Side-chain substitutions in a minibinder against a Rhizopus hydrolase

The target is oxidized purine nucleoside triphosphate hydrolase from Rhizopus.

Target sequence: MPLITSQKQLTLILTLDRKERKVLLGMKKRGFGVGKYNGFGGKVEKGETIEEGAKRELLEEAGIEALDMHQVAINLFTFENDPVGLQVHIYVVESFKGEPVETEEMKPEWFDYENIPFDQMWADDKQWFPFIIEHQQNFIGYFHFAQDQATILKQKIQMVDDKHVLTESDLKYVM

Starting minibinder: QLPEATPEQRARLIELIQALKRYAAEGDEEGFARVEREYEEFLAKNKNVPTPSVAFYFHLDYLMNR

Computed backbone of the complex, before any changes:
Amino acid sequence: MPLITSQKQLTLILTLDRKERKVLLGMKKRGFGVGKYNGFGGKVEKGETIEEGAKRELLEEAGIEALDMHQVAINLFTFENDPVGLQVHIYVVESFKGEPVETEEMKPEWFDYENIPFDQMWADDKQWFPFIIEHQQNFIGYFHFAQDQATILKQKIQMVDDKHVLTESDLKYVM
Amino acid sequence: QLPEATPEQRARLIELIQALKRYAAEGDEEGFARVEREYEEFLAKNKNVPTPSVAFYFHLDYLMNR
């Protein structure tokens, strides 16, 4: 059990067209991670709820306003010899207003579920994307990384009922 | 199928990652950019080395903005 003295909350939003079986991802156009695809998201700011932060990030990064939004997962990421844990709260959006907009920072792109570009995404995404995309399963995840930030030393994923409202206290199920 | 990373490849990967974390924490944008370029070149030449997690991106962002 790593000693964690600080946890930071972040959001990750997956925008889905379930009828057409597509997910909206953003390609990072500059800075660290350029050329990688990911969902939209970022840090939760002071004075907003986690869900408010998720909606703000989606609007800022992709130019769309979520008309619905529901949380499907929380992933806790921890690192060998580092007291900081990162809580990533994962939301799904299935209905939105506006059209995805390319900016100087991000290029939104739709991908078929069968053609998700995992080799241009961060290494762990393929471990849990299918639960959301293919199986519509809510979960709590724990991922403990080595110093290389890529090798998973320990992981646990606990499925949760879709009627269960996820909160950070649920992390006890995988810690 | 790709072979597992060698001890030498793993040591270099960790060195680059630790440098990225250090420069991010120090706010040294020039040092960070230089090491980031070295890191990407290393990954391109060493396809068998594990790729980083999205958590690594968030971790660097946290260090740069704390």
């Amino acid at each position: 059990m790593p000693l964690i003295t600080s946890q930071k909350q972040l959001t990750l939003i997956l925008t889905l067209d379930r009828k057409e079986r597509k997910v909206l991802l953003g390609m990072k156009k500059r800075g660290f991670g350029v050329g990688k695809y990911n969902g939209f998201g970022g840090k939760v700011e002071k004075g907003e709820t986690i869900e408010e932060g998720a909606k703000r990030e989606l609007l800022e990064e992709a130019g769309i306003e979520a008309l619905d939004m529901h949380q499907v997962a929380i992933n806790l990421f921890t690192f060998e010899n580092d007291p900081v844990g990162l809580q990533v709260h994962i939301y799904v959006v299935e209905s939105f207003k506006g059209e995805p907009v390319e900016t100087e920072e991000m290029k939104p792109e739709w991908f078929d579920y069968e053609n998700i570009p995992f080799d241009q995404m961060w290494a762990d995404d393929k471990q849990w994307f299918p639960f959301i995309i293919e199986h519509q399963q809510n979960f709590i995840g724990y991922f403990h990384f080595a110093q290389d930030q890529a090798t998973i030393l320990k992981q646990k994923i606990q499925m949760v009922d879709d009627k269960h409202v996820l909160t950070e206290s649920d992390l006890k199920y995988v810690m | 199928q790709l072979p597992e990373a060698t001890p030498e490849q793993r040591a270099r990967l960790i060195e680059l990652i630790q440098a990225l974390k250090r420069y991010a924490a120090e706010g040294d944008e020039e040092g960070f950019a230089r090491v980031e370029r070295e890191y990407e070149e290393f990954l391109a030449k060493n396809k068998n080395v594990p790729t980083p997690s999205v958590a690594f991106y968030f971790h660097l962002d946290y260090l740069m903005n704390r």

All structures and binding effects here are model predictions, and experiments might show something different.

1. The first round puts Ala55Lys into the binder's third helix, and predicted binding is weaker. Alanine rests against the target's Phe77 and Phe79, whereas the lysine variant cannot be placed reliably on the target. A long, charged side chain probably fits poorly against these aromatic rings. The starting design remains the running best.

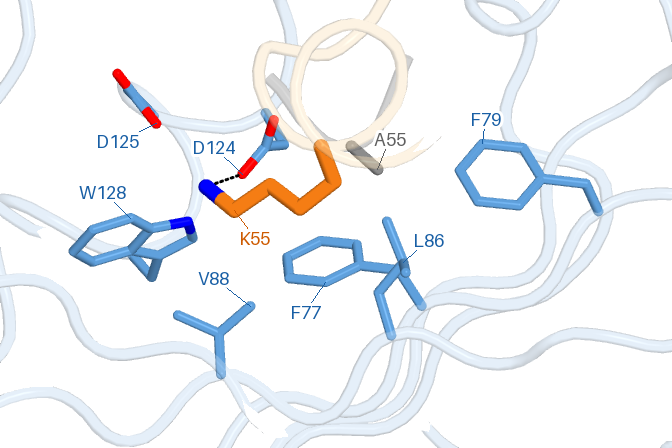
Ala55Lys is shown with the old side chain in gray, the new one in orange, and target residues, including Phe77 and Phe79, in blue. Throughout, dashed lines are the polar contacts of just the one model drawn; only those that persist from model to model count as bonds in the text.

2. Next come Phe58Leu and Tyr62Leu, both in helix 3, and the pair is predicted to be about neutral. Position 58 keeps the target's Leu10 but loses Val88, while position 62 keeps Lys8 and exchanges Val84 for Lys43. Binder Ser53 also loses its hydrogen bond to target Asp124. Smaller hydrophobic side chains seem tolerable here, but neither is carried forward.

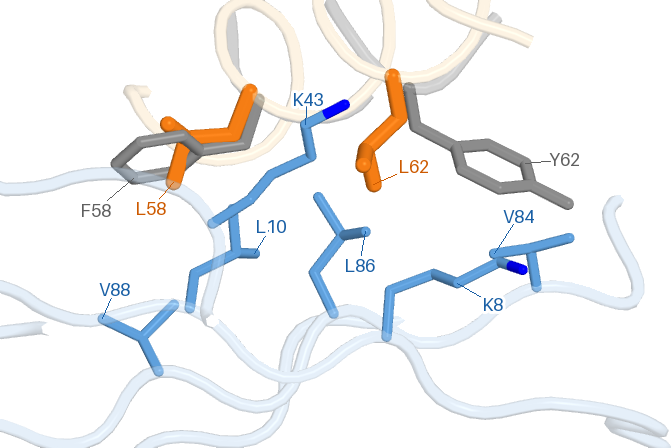
Phe58Leu and Tyr62Leu appear with target Lys8, Leu10, Lys43, Val84 and Val88.

3. With Thr51Lys in the loop and Val54Ser at the start of helix 3, we get a better predicted binder. Either side chain at 51 only grazes the target's Ala123 and Ala150. Serine keeps valine's contact with target Trp122 and its backbone hydrogen bond to Asp124, then adds a side-chain bond to that aspartate. Nearby, binder Ser53 trades its bond to Asp124 for one to the target's Gln149 backbone. A hydroxyl facing a carboxylate plausibly explains the gain, though neither substitution is tested alone. Both enter the running best.

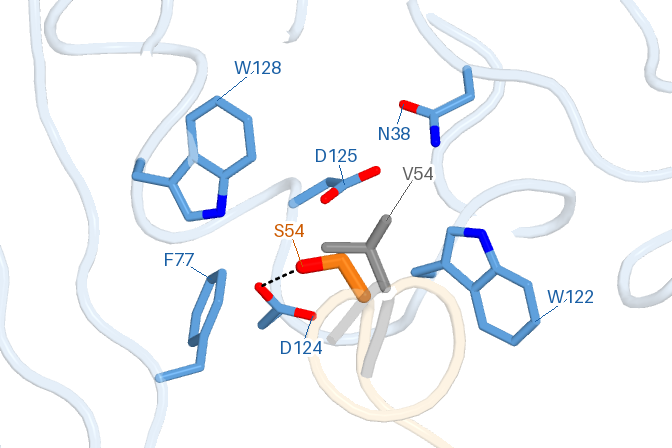
Val54Ser is drawn among target residues including Trp122, Asp124 and Asp125.

4. This round pairs Ile14Tyr in helix 1 with Tyr62Phe, and predicted binding hardly changes. Position 14 holds on to the target's Gln147 but loses Asp148. At 62, phenylalanine still meets target Lys8, without tyrosine's contacts to Val84 and Leu86. These lost contacts may contribute little, and the running best stays as it is.

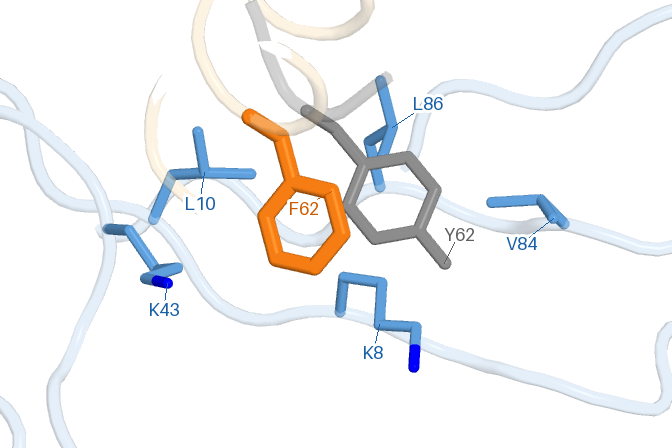
Tyr62Phe is shown beside target Lys8, Val84 and Leu86.

5. Phe56Thr and Leu60Gly, both in helix 3, give a far poorer predicted binder. In the running best, both positions lie against the target's Phe32, and Phe56 also reaches target Gln149. The variant has no dependable bound arrangement to inspect. Hydrophobic surface is removed and glycine tends to loosen helices, so either effect could matter, but this round cannot divide the blame. We set the pair aside.

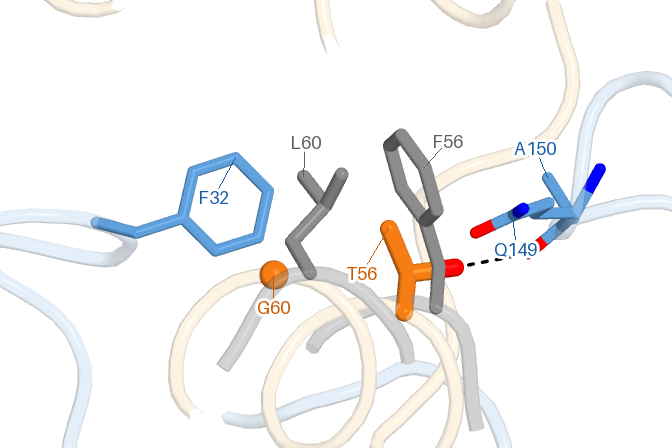
Phe56Thr and Leu60Gly appear with target Phe32, Gln149 and Ala150.

6. Glu36Leu, alone in helix 2, is predicted to be beneficial. Glutamate touches the target's Phe32, while leucine covers both Phe32 and Gly31, and binder Pro52 now meets Phe32 too. The likely reason is that a nonpolar side chain makes a better neighbour for an aromatic ring than a carboxylate, which prefers water. Leu36 joins the running best.

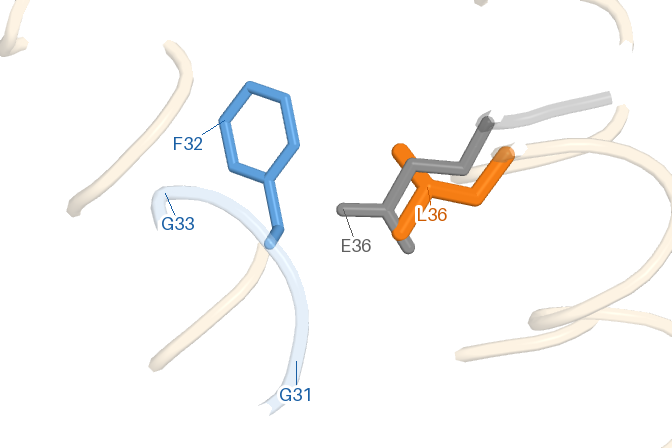
Glu36Leu is drawn with target Gly31, Phe32 and Gly33.

7. We now combine Lys21Ile in helix 1 with Tyr62Leu, and predicted binding is stronger. Position 21 gives up a salt bridge to target Asp82 and settles against Gln149. Position 62 retains target Lys8 and Lys43 but loses Leu10. New hydrogen bonds link binder Gln18 to the target's Gln147 backbone and binder His59 to Gln149, although binder Ser53 loses its backbone-to-backbone bond with Gln149. A closer fit of helix 1 along this target loop may outweigh the salt bridge, but the credit belongs to the pair. Both are kept.

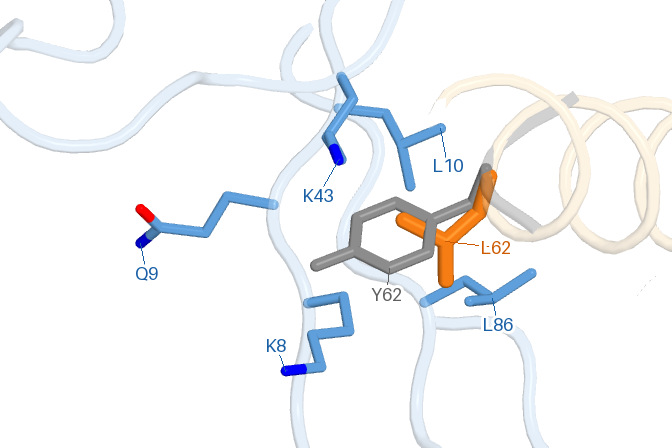
Tyr62Leu is shown with target Lys8, Leu10 and Lys43.

8. Tyr57Phe with His59Leu, both in helix 3, is predicted to be deleterious. Without its hydroxyl, residue 57 keeps target Phe32 and Trp122 but loses Lys28. Histidine at 59 nestles among the target's Phe79, Val84 and Leu86 and hydrogen-bonds to Gln149, whereas leucine touches only Phe77 and Leu86. The binder also shifts on the target, and its Gln18 loses the bond to Gln147. Lost polar contacts may be responsible, and neither substitution is retained.

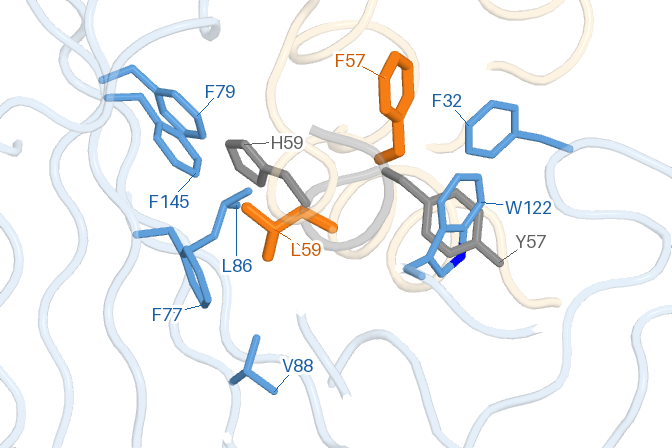
Tyr57Phe and His59Leu appear with target Phe32, Phe77, Phe79, Leu86 and Trp122, with the old binder overlaid on the new pose.

9. Ile21Lys together with His59Leu makes predicted binding weaker. Lysine restores the salt bridge to target Asp82 at the expense of its Gln149 contact. Leucine stays against target Phe79 and Leu86 but lets go of Val84 and Gln149. Both substitutions thus withdraw from Gln149, and the salt bridge apparently fails to compensate. The running best is unchanged.

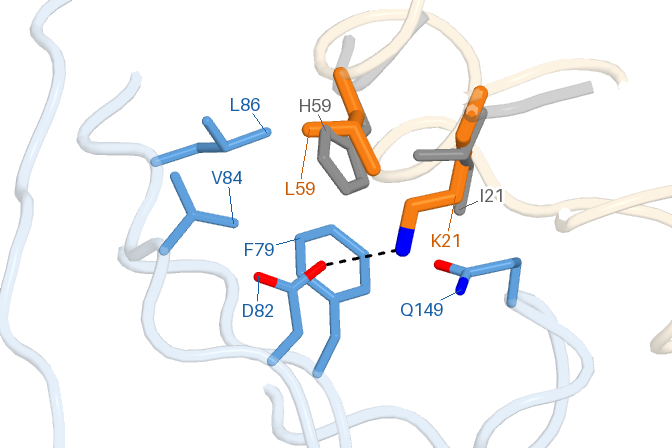
Ile21Lys and His59Leu are drawn with target Phe79, Asp82, Val84, Leu86 and Gln149.

10. Ile17Val in helix 1 and Phe56Thr yield a better predicted binder. Valine preserves isoleucine's contacts with target Asp148 and Gln149. Threonine still touches target Phe32 and replaces packing against Gln149 with a hydrogen bond to its backbone. Binder Ser54 gains a bond to target Asp125 while leaving Trp122. The added hydrogen bonds may explain the result, and both substitutions enter the running best. Since threonine is acceptable here, Leu60Gly becomes the likelier culprit in round 5, although the surrounding sequence differs.

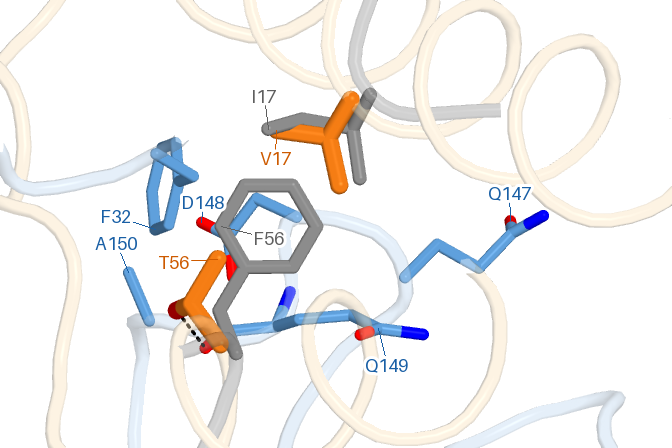
Ile17Val and Phe56Thr are shown beside target Phe32, Asp148 and Gln149.

11. For His59Leu plus Met64Asp, near the end of helix 3, predicted binding is weaker. Methionine has no consistent partner, while the aspartate variant makes a backbone hydrogen bond with target Lys43. Leucine at 59 again loses target Val84 and Gln149, and binder Ile21 slips off Gln149 as well. The recurring pattern suggests that histidine's polar ring matters, though a cost from aspartate cannot be excluded. We keep neither.

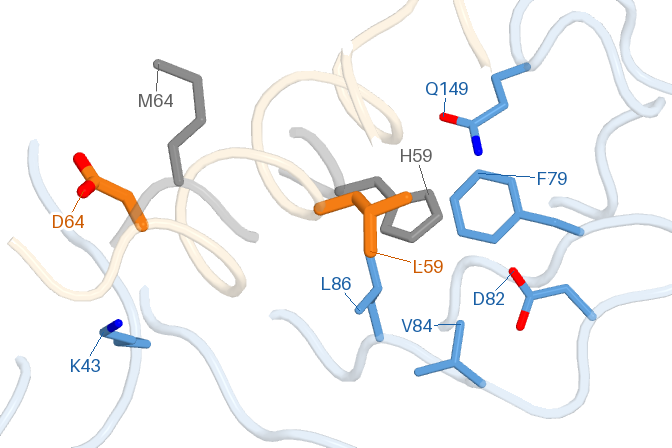
His59Leu and Met64Asp appear with target Lys43, Phe79, Val84, Leu86 and Gln149.

12. Ser54Gly and His59Leu are together predicted to be strongly deleterious. Glycine retains the backbone bond to target Asp124, but serine's side-chain bonds to Asp124 and Asp125 vanish, along with its Phe77 contact. Leucine at 59 now touches only target Phe79. The drop exceeds those in the other His59Leu rounds, which suggests an added cost from losing the hydroxyl or making the helix start more flexible. The running best stands.

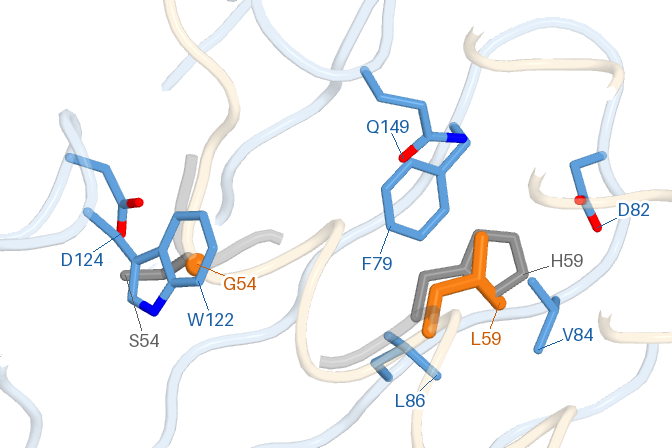
Ser54Gly and His59Leu are drawn with target Phe79, Trp122, Asp124 and Gln149.

13. Tyr57Val on its own gives a poorer predicted binder. Valine still touches the target's Phe32 and Trp122 but falls short of Lys28. Binder Ser54 also loses its bond to target Asp125, and binder Phe58 its contact with Leu12. A short, branched side chain probably fills this aromatic site less well, and it is less suited to a helix. Tyrosine stays.

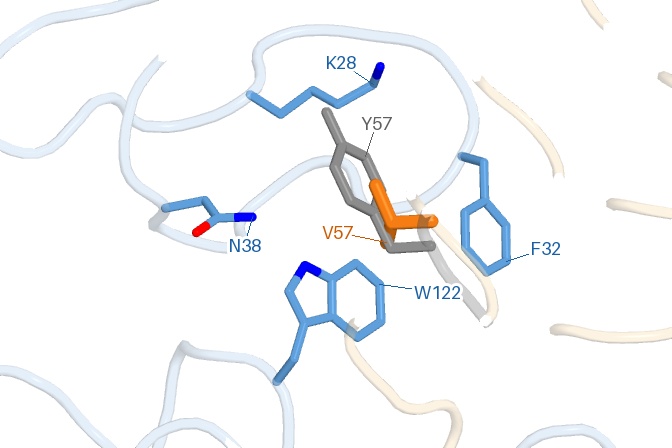
Tyr57Val is shown among target Lys28, Phe32, Asn38 and Trp122.

14. When Ile14Thr accompanies Ser53Ala in the loop, predicted binding is weaker. Threonine keeps target Gln147 but loses Asp148. Alanine remains against target Phe145 but has no hydroxyl to bond with the Gln149 backbone. Each substitution removes a contact with the same target loop, so either or both could account for the decline. Neither is carried forward.

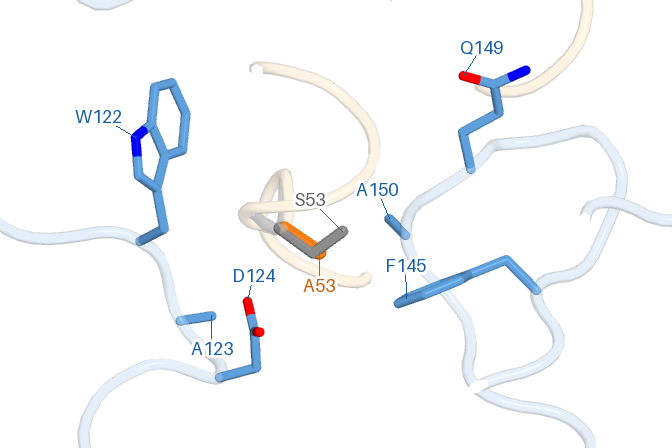
Ser53Ala appears with target Asp124, Phe145 and Gln149.

15. With the single substitution Leu60Trp, predicted binding is much weaker. Tryptophan lies against target Phe32, as leucine does, and even adds a hydrogen bond to Gln149. However, binder Ser53 loses its bond to the Gln149 backbone, and binder His59 no longer presses against that residue. The bulky ring may disturb its neighbours, though the contacts do not fully explain so large a loss. Leucine stays.

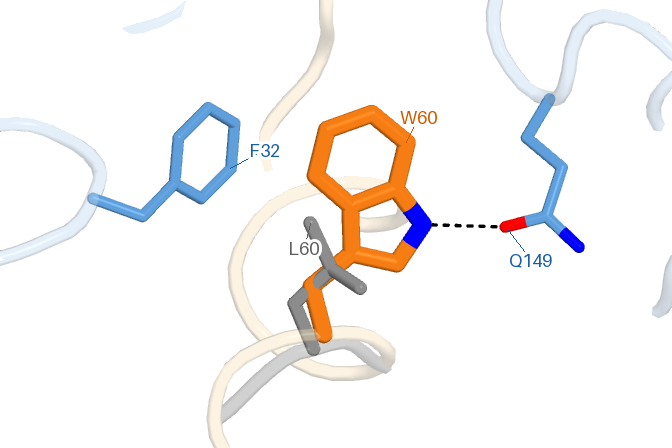
Leu60Trp is drawn beside target Phe32 and Gln149.

16. Ser54Lys with Tyr57Leu produces a far poorer predicted binder. Lysine keeps the backbone bond to target Asp124, reaches Leu12, Trp122 and Trp128, hydrogen-bonds to Asn38 and forms a salt bridge with Asp125. Serine's hydroxyl bonds and its contact with target Phe77 are gone. Leucine at 57 touches the same target residues as tyrosine, so the contacts alone would hardly suggest this outcome. Burying a long, charged side chain may be costly, as may losing the aromatic ring. Both are set aside.

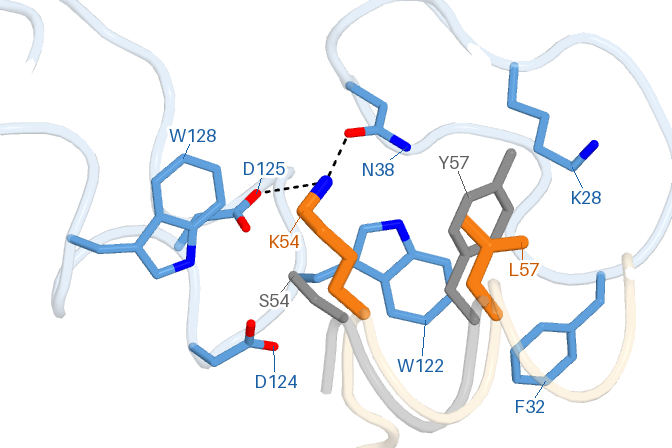
Ser54Lys and Tyr57Leu are shown with target Lys28, Phe32, Asn38, Trp122, Asp124, Asp125 and Trp128.

The best design overall is the one from round 10, carrying Ile17Val, Lys21Ile, Glu36Leu, Thr51Lys, Val54Ser, Phe56Thr and Tyr62Leu. It is a far better predicted binder than the start, and its interface is modelled with confidence.

Final sequence: QLPEATPEQRARLIELVQALIRYAAEGDEEGFARVLREYEEFLAKNKNVPKPSSATYFHLDLLMNR

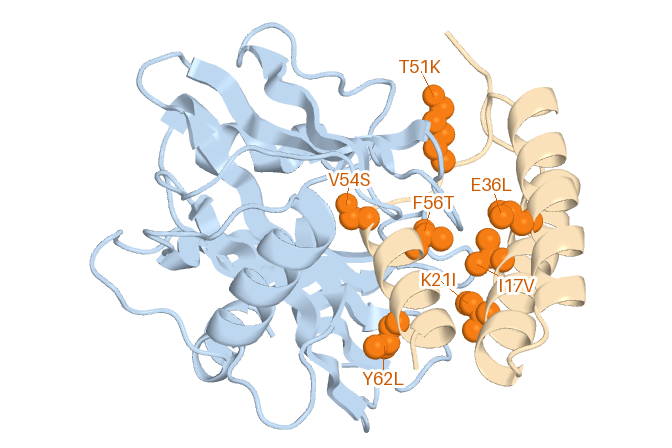
The whole final complex shows the target in pale blue, the binder in pale orange, and the side chains that differ from the start as orange spheres.

So what does this target want? The predictions favor an interface carried by binder positions 53 to 60. Small hydroxyl side chains suit its polar sites, with Ser54 facing target Asp124 and Asp125, and Ser53 and Thr56 bonding to the target's Gln149 backbone. Binder Ala55 fits against target Phe77 and Phe79, Tyr57 spans target Lys28, Phe32 and Trp122, and a hydrophobic residue at 58 meets target Leu10. Binder His59 combines packing with a bond to Gln149, and every variant with leucine there fares worse, though that substitution is never tested alone.

The predictions also favor leucines at binder positions 36 and 60 around target Phe32, and aliphatic residues at 14, 17 and 21 along the target's Gln147 to Gln149 loop. Position 62 appears more permissive. They argue against lysine at 55, valine at 57 and tryptophan at 60, and, on the evidence of paired substitutions, against glycine at 54 or 60 and lysine at 54. At the centre of this interface, the size and polarity of a side chain appear to matter more than how many target residues it reaches.